# Designing a nanobody against a KTSC domain-containing protein

Our target is a KTSC domain-containing protein from a candidate division KSB1 bacterium.

Target sequence: MASAILETKIERQPLKSHKLVSAGYDSDTWTFEVELKNGKVFQYYGVPEYIYKLFEEEDAKARFFDEYIKDAGYSFSQVD

Starting nanobody, numbered sequentially along its chain: QVQLQESGGGLVQAGDSLRLSCAASGRTSNILVSGWFRQAPGKEREFVAGILYGLRKTHYADFVKGRFTISRDNVKNTVYLQMNSLKPEDTAVYYCAALVRYRDGGGLVAEDYWGQGTQVTVSS

In silico complex, binder last:
Amino acid sequence: MASAILETKIERQPLKSHKLVSAGYDSDTWTFEVELKNGKVFQYYGVPEYIYKLFEEEDAKARFFDEYIKDAGYSFSQVD
Amino acid sequence: QVQLQESGGGLVQAGDSLRLSCAASGRTSNILVSGWFRQAPGKEREFVAGILYGLRKTHYADFVKGRFTISRDNVKNTVYLQMNSLKPEDTAVYYCAALVRYRDGGGLVAEDYWGQGTQVTVSS
């Protein structure tokens, strides 16, 4: 089924942020996944695990995402 | 490209201090994150400390909080790890790493670079 293929799921945790709703990471595939307030979901590829760990510790989630993930130059796809 | 060179490791006694240095050369204006990691024999490489350049914030692994301090000298393009109150369990090869953003073919590319490592040995 097509939805099962597209449902290679990364479990996301809710975030306290004005821009981000939830985020998660798959260390086997180095994939960061984020849900935005506008309902869109993106995956970022080749993100080192230590970058995700720093994201988890950082209070300024939206600025971290923008500077160290979105605008860092990783390949990405919109998955929803 | 960025090249990273660690120095300052050595053999010390428990309770001693060491200061590690990580000199960066090449396209150093594009570094976004600098960090220190360590690897003891038979263990996975683990995060020790990091600096987020844009946010101007530091982060530390729980096992080293209060004993180690990461800092940066922008003029020398050098990142330091001040290690105080060293314990035998801090014995490891210490690596520095940097996340670098650069342009390749008109697009942005993120890539992490690693130094060769410097040995720290703490005897009781």
């Amino acid at each position: 089924m097509a939805s099962a293929i597209l449902e290679t799921k990364i479990e996301r945790q809710p975030l306290k942020s004005h821009k981000l709703v939830s985020a998660g990471y798959d260390s086997d595939t180095w994939t960061f996944e984020v849900e935005l307030k506008n309902g869109k979901v993106f995956q970022y590829y080749g993100v080192p695990e230590y970058i995700y760990k720093l994201f988890e510790e950082e209070d300024a989630k939206a600025r971290f995402f923008d500077e160290y993930i979105k605008d860092a130059g990783y390949s990405f796809s919109q998955v929803d | 490209q960025v090249q990273l060179q660690e120095s300052g490791g050595g053999l010390v006694q428990a309770g001693d201090s060491l200061r590690l240095s990580c000199a960066a050369s090449g396209r150093t204006s594009n570094i976004l994150v600098s960090g220190w990691f360590r690897q003891a024999p038979g263990k996975e490489r683990e995060f020790v400390a990091g600096i987020l350049y844009g946010l101007r914030k530091t982060h530390y692994a729980d096992f080293v909080k209060g004993r180690f301090t990461i800092s940066r000298d922008n003029v020398k393009n050098t990142v330091y790890l001040q290690m105080n109150s060293l314990k035998p369990e801090d014995t490891a090869v210490y690596y520095c790493a940097a996340l670098v953003r650069y342009r390749d073919g008109g697009g942005l590319v993120a890539e992490d670079y690693w130094g060769q490592g410097t040995q720290v040995t703490v005897s009781s």

Every structure and binding outcome here is a prediction, with no measured affinity behind it.

## Tryptophan in place of Asp112

With tryptophan in place of Asp112 in the nanobody's CDR3, the predicted interaction is far weaker than for the parent, our best design so far. The aspartate only grazes the target's Pro48 and Tyr50, yet the mutant cannot be placed reliably on the target. Perhaps this spot has no room for an indole ring.

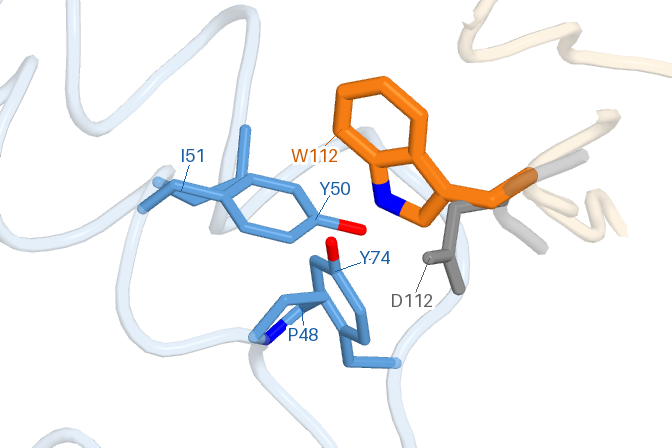
Tryptophan in place of Asp112 near Pro48 and Tyr50, with the old side chain gray, the new one orange and target residues blue. These views use one predicted model apiece and draw its polar contacts as dashes; the discussion ignores those that don't recur across predictions.

## Serine in place of Val109

The mutant with serine in place of Val109, also in CDR3, shows essentially unchanged predicted binding. Either side chain just brushes the target's loop at Ala72 and Gly73, which may explain the tolerance. The nanobody's Ala110 loses its backbone hydrogen bond to target Ala72, and we keep the parent.

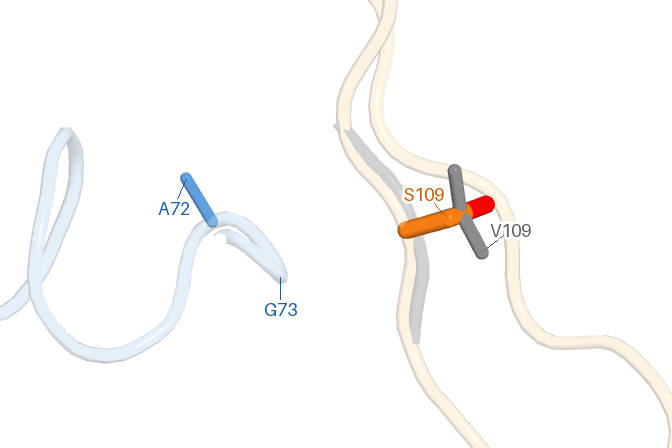
Serine in place of Val109, beside target Ala72 and Gly73.

## Arginine, tryptophan, asparagine and methionine in place of Leu32, Gly54, Leu108 and Ala110

Now take arginine in place of Leu32, tryptophan in place of Gly54, asparagine in place of Leu108 and methionine in place of Ala110. The predicted effect on binding is strongly negative, and no credible complex emerges.

In the parent, Leu32 of CDR1 rests on target Tyr68 and Ala72, and the backbone of Gly54 in CDR2 hydrogen-bonds to Tyr68. In CDR3, Leu108 skims target Asp71 and Gly73, while Ala110 sits against Ala72 and Tyr74. Enlarging closely fitted residues could cause crowding, but we cannot single out a substitution.

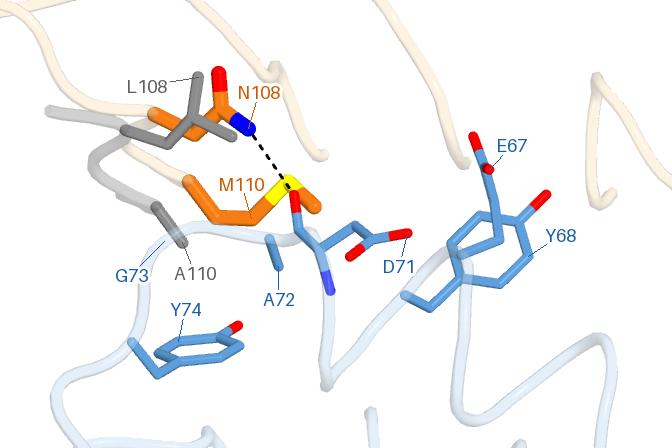
Methionine in place of Ala110 and asparagine in place of Leu108, near target Asp71, Ala72, Gly73 and Tyr74.

## Isoleucine in place of Leu55

Set against the parent, isoleucine in place of Leu55 in CDR2 comes out worse in predicted binding. Both residues lie against target Glu58, Arg63, Phe64 and Tyr68, with a backbone hydrogen bond to Tyr68. The contacts don't explain the loss, though branching closer to the backbone may fit less comfortably.

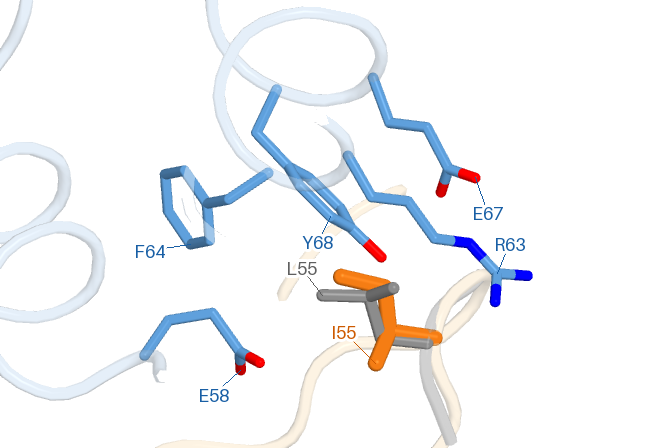
Isoleucine in place of Leu55, among target Glu58, Arg63, Phe64 and Tyr68.

## Phenylalanine in place of Leu32

With phenylalanine in place of Leu32, the nanobody loses much of its predicted affinity. Leucine nestles against target Tyr68 and Ala72, whereas the mutant has no dependable binding position. Being hydrophobic seems insufficient here, and a rigid ring may be the wrong shape.

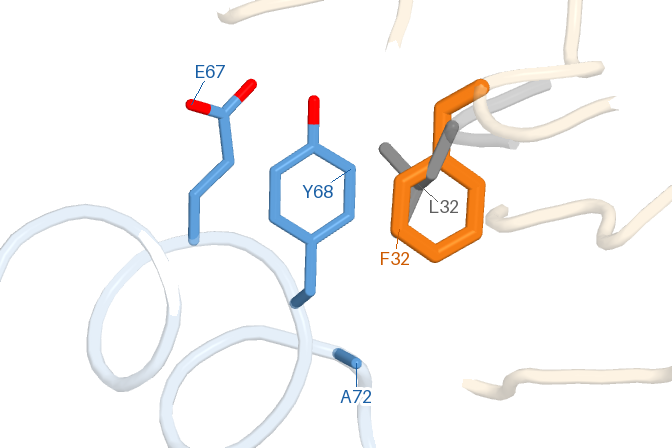
Phenylalanine in place of Leu32, near target Glu67, Tyr68 and Ala72.

## Phenylalanine, valine, phenylalanine and isoleucine in place of Leu52, Leu55, Leu99 and Val109

Putting phenylalanine in place of both Leu52 and Leu99, valine in place of Leu55 and isoleucine in place of Val109 greatly weakens predicted binding. The parent's Leu52 and Leu55 in CDR2 cover target Phe64 and Tyr68, its Leu99 in CDR3 meets Ile51, and its Val109 is peripheral. The mutant's placement is uncertain. Reshaping the CDR2 pair might be responsible, but these substitutions cannot be separated.

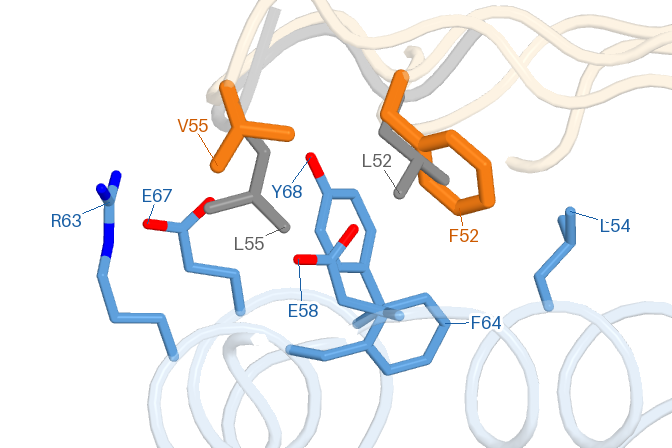
Valine in place of Leu55 and phenylalanine in place of Leu52, overlaid on the parent's pose near target Phe64 and Tyr68.

## Alanine in place of Leu99

With alanine in place of Leu99, the modelled interaction loses strength against the parent. Leucine presses on target Ile51, while alanine hardly reaches Ile51 or Tyr50, probably leaving a gap. Elsewhere in CDR3, Leu108 settles onto target Asp71, and Ala110 leaves Ala72, moving its backbone hydrogen bond to Gly73.

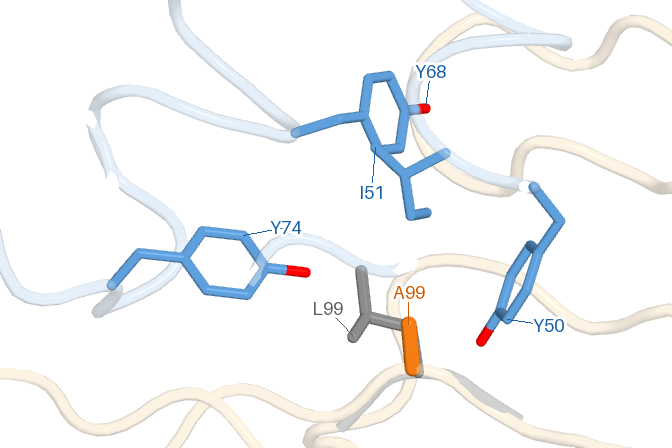
Alanine in place of Leu99, facing target Tyr50, Ile51, Tyr68 and Tyr74.

## Serine in place of Ala110

The mutant with serine in place of Ala110 shows poorer predicted binding. Serine preserves the backbone pairing with target Ala72 and the packing on Ala72 and Tyr74, and even adds a hydrogen bond to the Ala72 backbone. However, the nanobody's Leu32 loses touch with Ala72. The new bond may not repay the cost of taking a hydroxyl out of water.

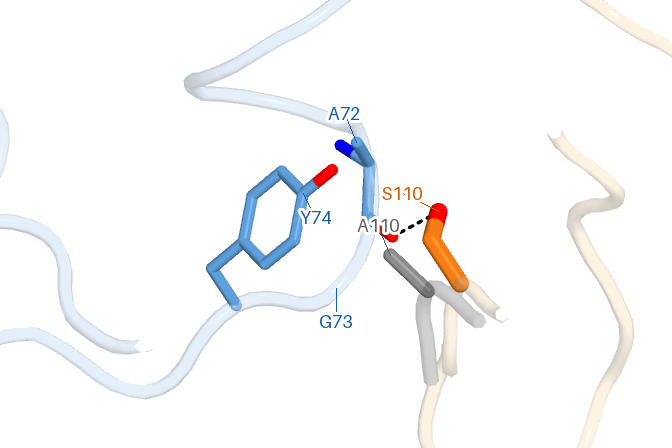
Serine in place of Ala110, beside target Ala72, Gly73 and Tyr74.

## Histidine in place of Leu32

The predicted effect of histidine in place of Leu32 is strongly negative. Leucine's fit against target Tyr68 and Ala72 gives way to a complex too uncertain to interpret. With a polar ring faring like the nonpolar one, and arginine appearing only in another poor mutant, this position seems to prefer an aliphatic side chain.

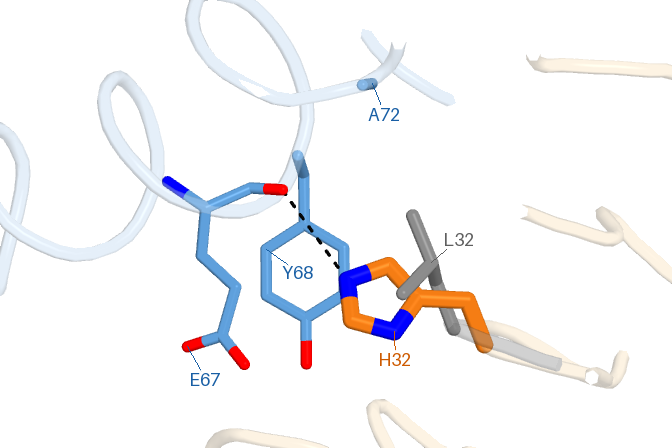
Histidine in place of Leu32, near target Glu67, Tyr68 and Ala72.

## Leucine in place of Lys57

Compared with the parent, leucine in place of Lys57 in CDR2 is predicted to bind far worse. Lysine lies along target Glu58 and forms a salt bridge with it. The mutant yields no trustworthy arrangement, plausibly because leucine offers that carboxylate no charged partner.

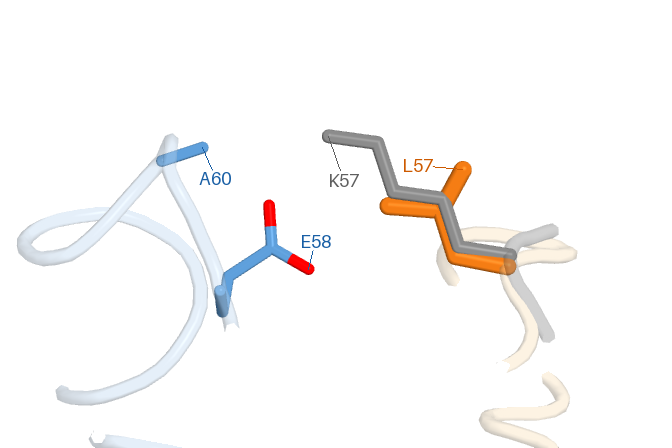
Leucine in place of Lys57, near target Glu58 and Ala60.

## Threonine in place of Asp112

With threonine in place of Asp112, the nanobody gains predicted affinity. Where aspartate made only glancing contact, threonine both packs against target Tyr50 and hydrogen-bonds to it. A compact, uncharged side chain with a hydroxyl apparently suits this tyrosine better than a carboxylate or a bulky ring. This mutant becomes the parent.

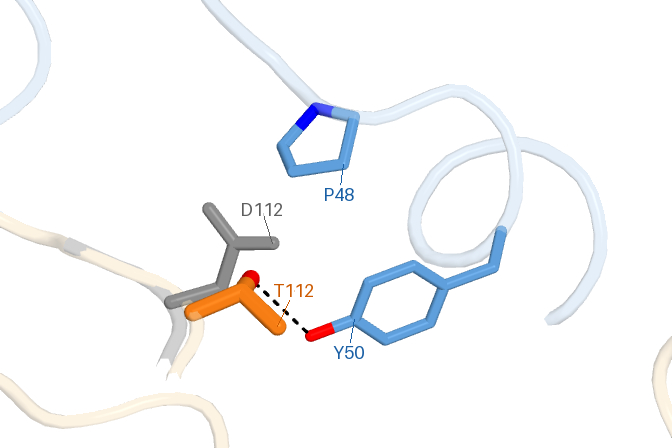
Threonine in place of Asp112, beside target Pro48 and Tyr50.

## Phenylalanine in place of Leu99

Phenylalanine in place of Leu99 has little effect on predicted binding. The ring keeps leucine's contact with target Ile51 and extends to Tyr68 and Tyr74, while the nanobody's Leu32 slips off Ala72. There seems to be room for a ring, but extra packing alone brings no clear gain, so the parent stays.

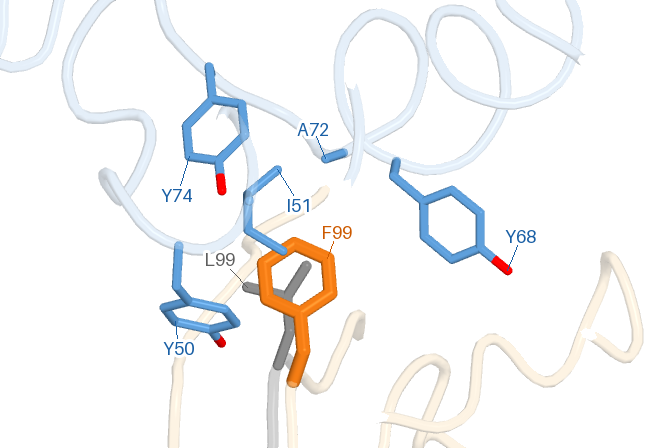
Phenylalanine in place of Leu99, among target Ile51, Tyr68 and Tyr74.

## Tyrosine in place of Leu99

With tyrosine in place of Leu99, the predicted interaction gains strength over the parent. Like phenylalanine, it reaches beyond target Ile51 to Tyr68 and Tyr74, but it also hydrogen-bonds to Tyr74 and the backbone of Tyr68. Those rings differ only by a hydroxyl, so the bonds probably account for the gain. Although the nanobody's Leu32 loses its packing on Ala72, and Leu52 its packing on Tyr68, we carry Tyr99 forward alongside Thr112.

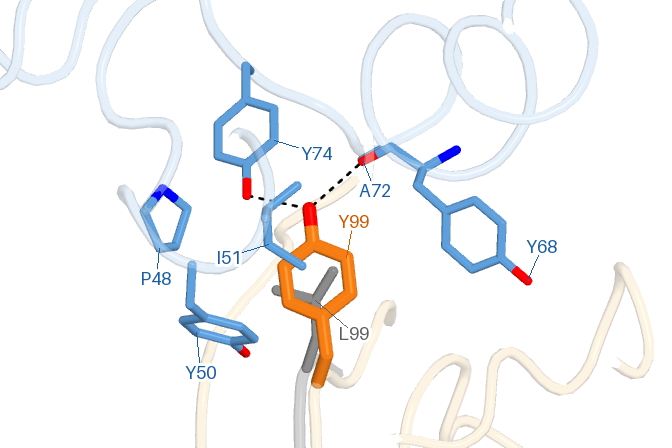
Tyrosine in place of Leu99, among target Ile51, Tyr68 and Tyr74.

## Tyrosine, lysine, asparagine and tryptophan in place of Leu52, Leu55, Arg101 and Leu108

The next mutant has tyrosine in place of Leu52, lysine in place of Leu55, asparagine in place of Arg101 and tryptophan in place of Leu108. It shows much poorer predicted binding, with no convincing fit to the target.

In the parent, both CDR2 leucines lean on target Phe64, Arg101 in CDR3 bonds to the Asp71 backbone and touches Ala72, and Leu108 skirts that same stretch. Putting a charge against aromatic rings or shortening the arginine could each hurt, but neither is tested alone.

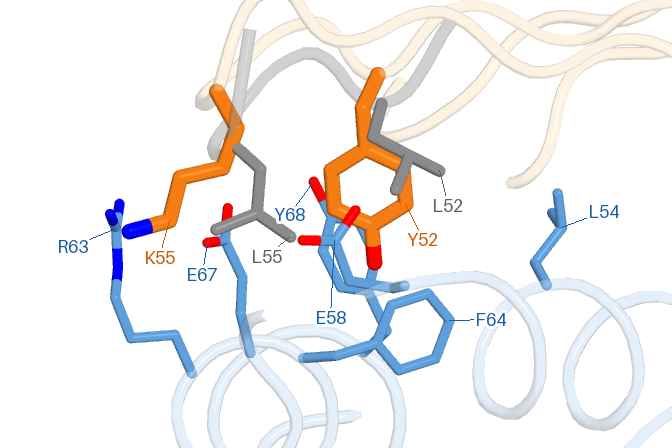
Lysine in place of Leu55 and tyrosine in place of Leu52, overlaid on the parent's pose near target Arg63, Phe64 and Tyr68.

## Valine in place of Thr112

The computed effect of valine in place of Thr112 on binding is strongly negative. Valine still lies against target Tyr50 and adds Pro48, but the hydrogen bond to Tyr50 is gone. Because valine is nearly threonine's shape, with a methyl for the hydroxyl, we can infer that the hydroxyl matters here.

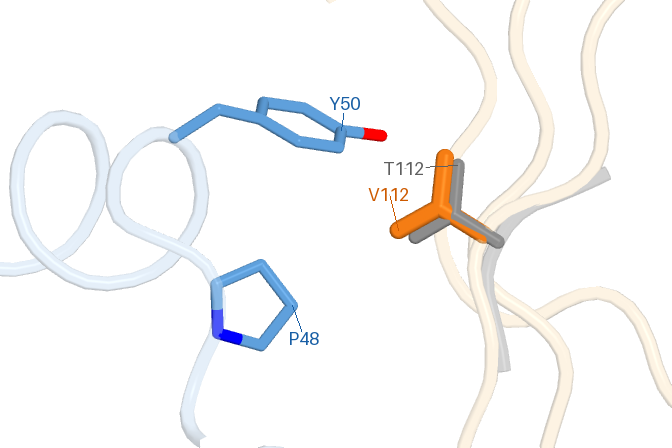
Valine in place of Thr112, beside target Pro48 and Tyr50.

## Isoleucine in place of His59

Next to the parent, isoleucine in place of His59 in CDR2 is worse in predicted binding. It retains histidine's packing on target Leu54, Glu57 and Glu58, and the nanobody's Leu52 regains Tyr68. What disappears is the hydrogen bond to Glu58, suggesting that this acidic patch prefers a polar partner.

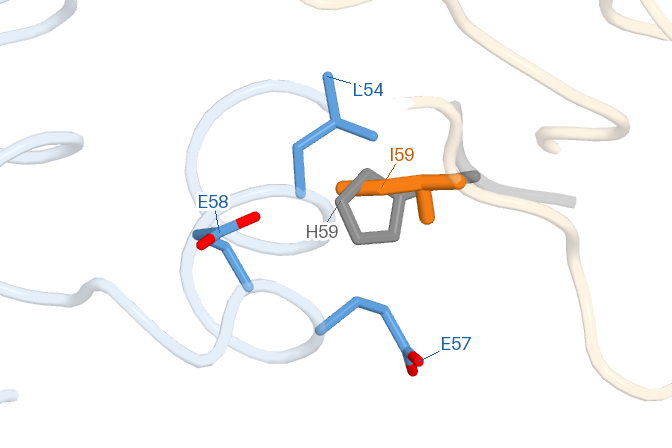
Isoleucine in place of His59, against target Leu54, Glu57 and Glu58.

## Histidine, methionine, arginine and isoleucine in place of Leu52, Leu55, Leu108 and Val109

With histidine in place of Leu52, methionine in place of Leu55, arginine in place of Leu108 and isoleucine in place of Val109, the nanobody suffers a large loss of predicted affinity. Its position on the target becomes unclear. The parent's Leu108 and Val109 only lightly touch the target around Ala72, so suspicion falls on the leucines covering Phe64, though nothing here isolates them.

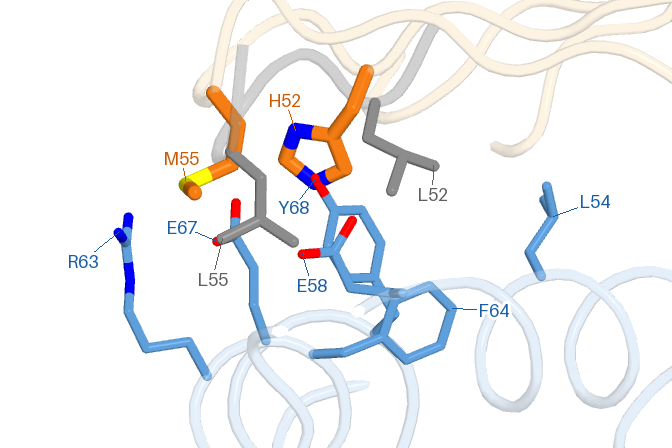
Methionine in place of Leu55 and histidine in place of Leu52, overlaid on the parent's pose near target Phe64 and Tyr68.

## Phenylalanine, methionine, arginine and serine in place of Val33, Ser34, Gly107 and Val109

Combining phenylalanine in place of Val33, methionine in place of Ser34, arginine in place of Gly107 and serine in place of Val109 improves predicted binding. In CDR1, Val33 touches target Tyr68, whereas Phe33 lies against Tyr50 and Leu54, a surface well suited to a hydrophobic ring. Meanwhile, the nanobody's Leu32 gains a backbone hydrogen bond to Tyr68, and Leu52 packs on that tyrosine again.

Positions 34 in CDR1 and 107 in CDR3 make no lasting target contact before or after, and Ser109 stays marginal. Phe33 is a plausible contributor, but the credit belongs to the whole set, which passes into the new parent.

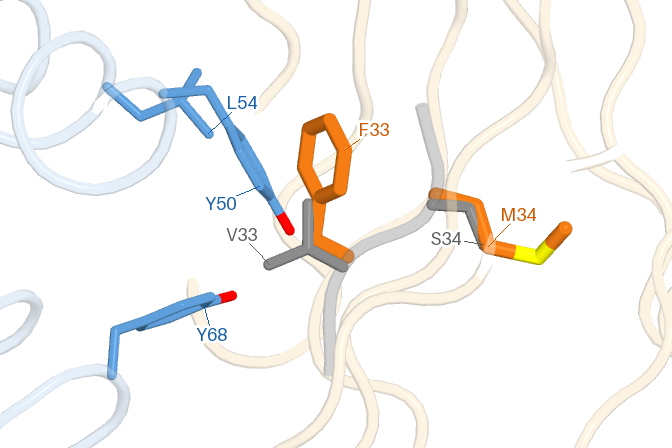
Phenylalanine in place of Val33 and methionine in place of Ser34, with target Tyr50, Leu54 and Tyr68.

## Glutamate in place of Tyr99

With glutamate in place of Tyr99, the predicted interaction loses a great deal of strength. Glutamate hydrogen-bonds to target Tyr50 and Tyr74, but gives up the packing on Ile51 and Tyr68 and the bond to the Tyr68 backbone. The nanobody's Arg101 also switches from the backbone of target Glu67 to that of Asp71. Hydrogen bonds apparently cannot make up for a charge in this largely hydrophobic pocket, and we keep tyrosine.

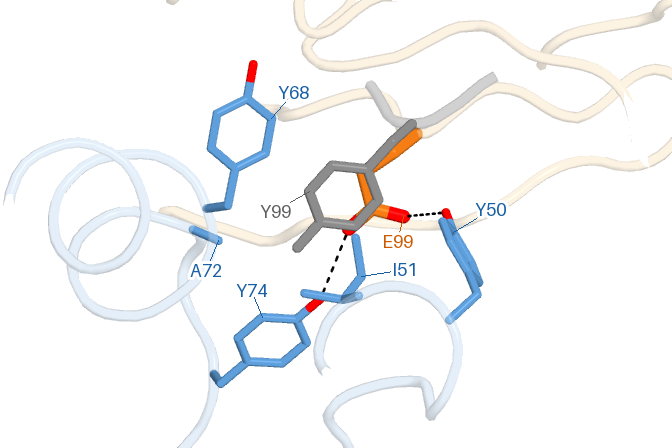
Glutamate in place of Tyr99, among target Tyr50, Ile51, Tyr68 and Tyr74.

## The resulting design and the target's preferences

The best design overall carries Phe33, Met34, Tyr99, Arg107, Ser109 and Thr112. It is predicted to bind far better than the starting nanobody, with a confidently modelled interface.

Its sequence: QVQLQESGGGLVQAGDSLRLSCAASGRTSNILFMGWFRQAPGKEREFVAGILYGLRKTHYADFVKGRFTISRDNVKNTVYLQMNSLKPEDTAVYYCAAYVRYRDGGRLSAETYWGQGTQVTVSS

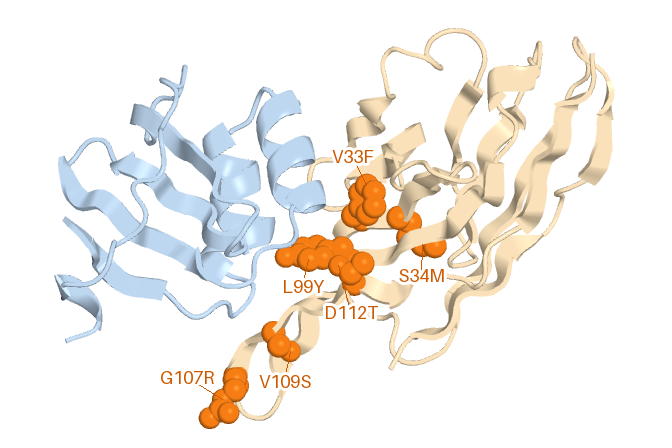
The whole final complex, with the target pale blue, the nanobody pale orange and side chains that differ from the start as orange spheres.

So what does this target want? The predictions favor hydrophobic cover for its helices. The nanobody's Leu32, Leu52 and Leu55 gather around target Tyr68, with backbone hydrogen bonds to it from Leu32 and Gly54, and the CDR2 leucines also cover Phe64. The nanobody's Phe33 and framework residues Phe37 and Phe47 cover the patch formed by target Tyr50 and Leu54.

They also favor polar groups in particular places: tyrosine at nanobody position 99, which packs and hydrogen-bonds at once, threonine at 112 for target Tyr50, and Lys57 and His59 for target Glu58. A small, nonpolar alanine at 110 suits the target's loop at Ala72, while position 109 accepts valine or serine.

The predictions argue against rings at nanobody position 32, isoleucine at 55, alanine or glutamate at 99, serine at 110, tryptophan at 112, and purely hydrophobic replacements for Lys57, His59 or Thr112.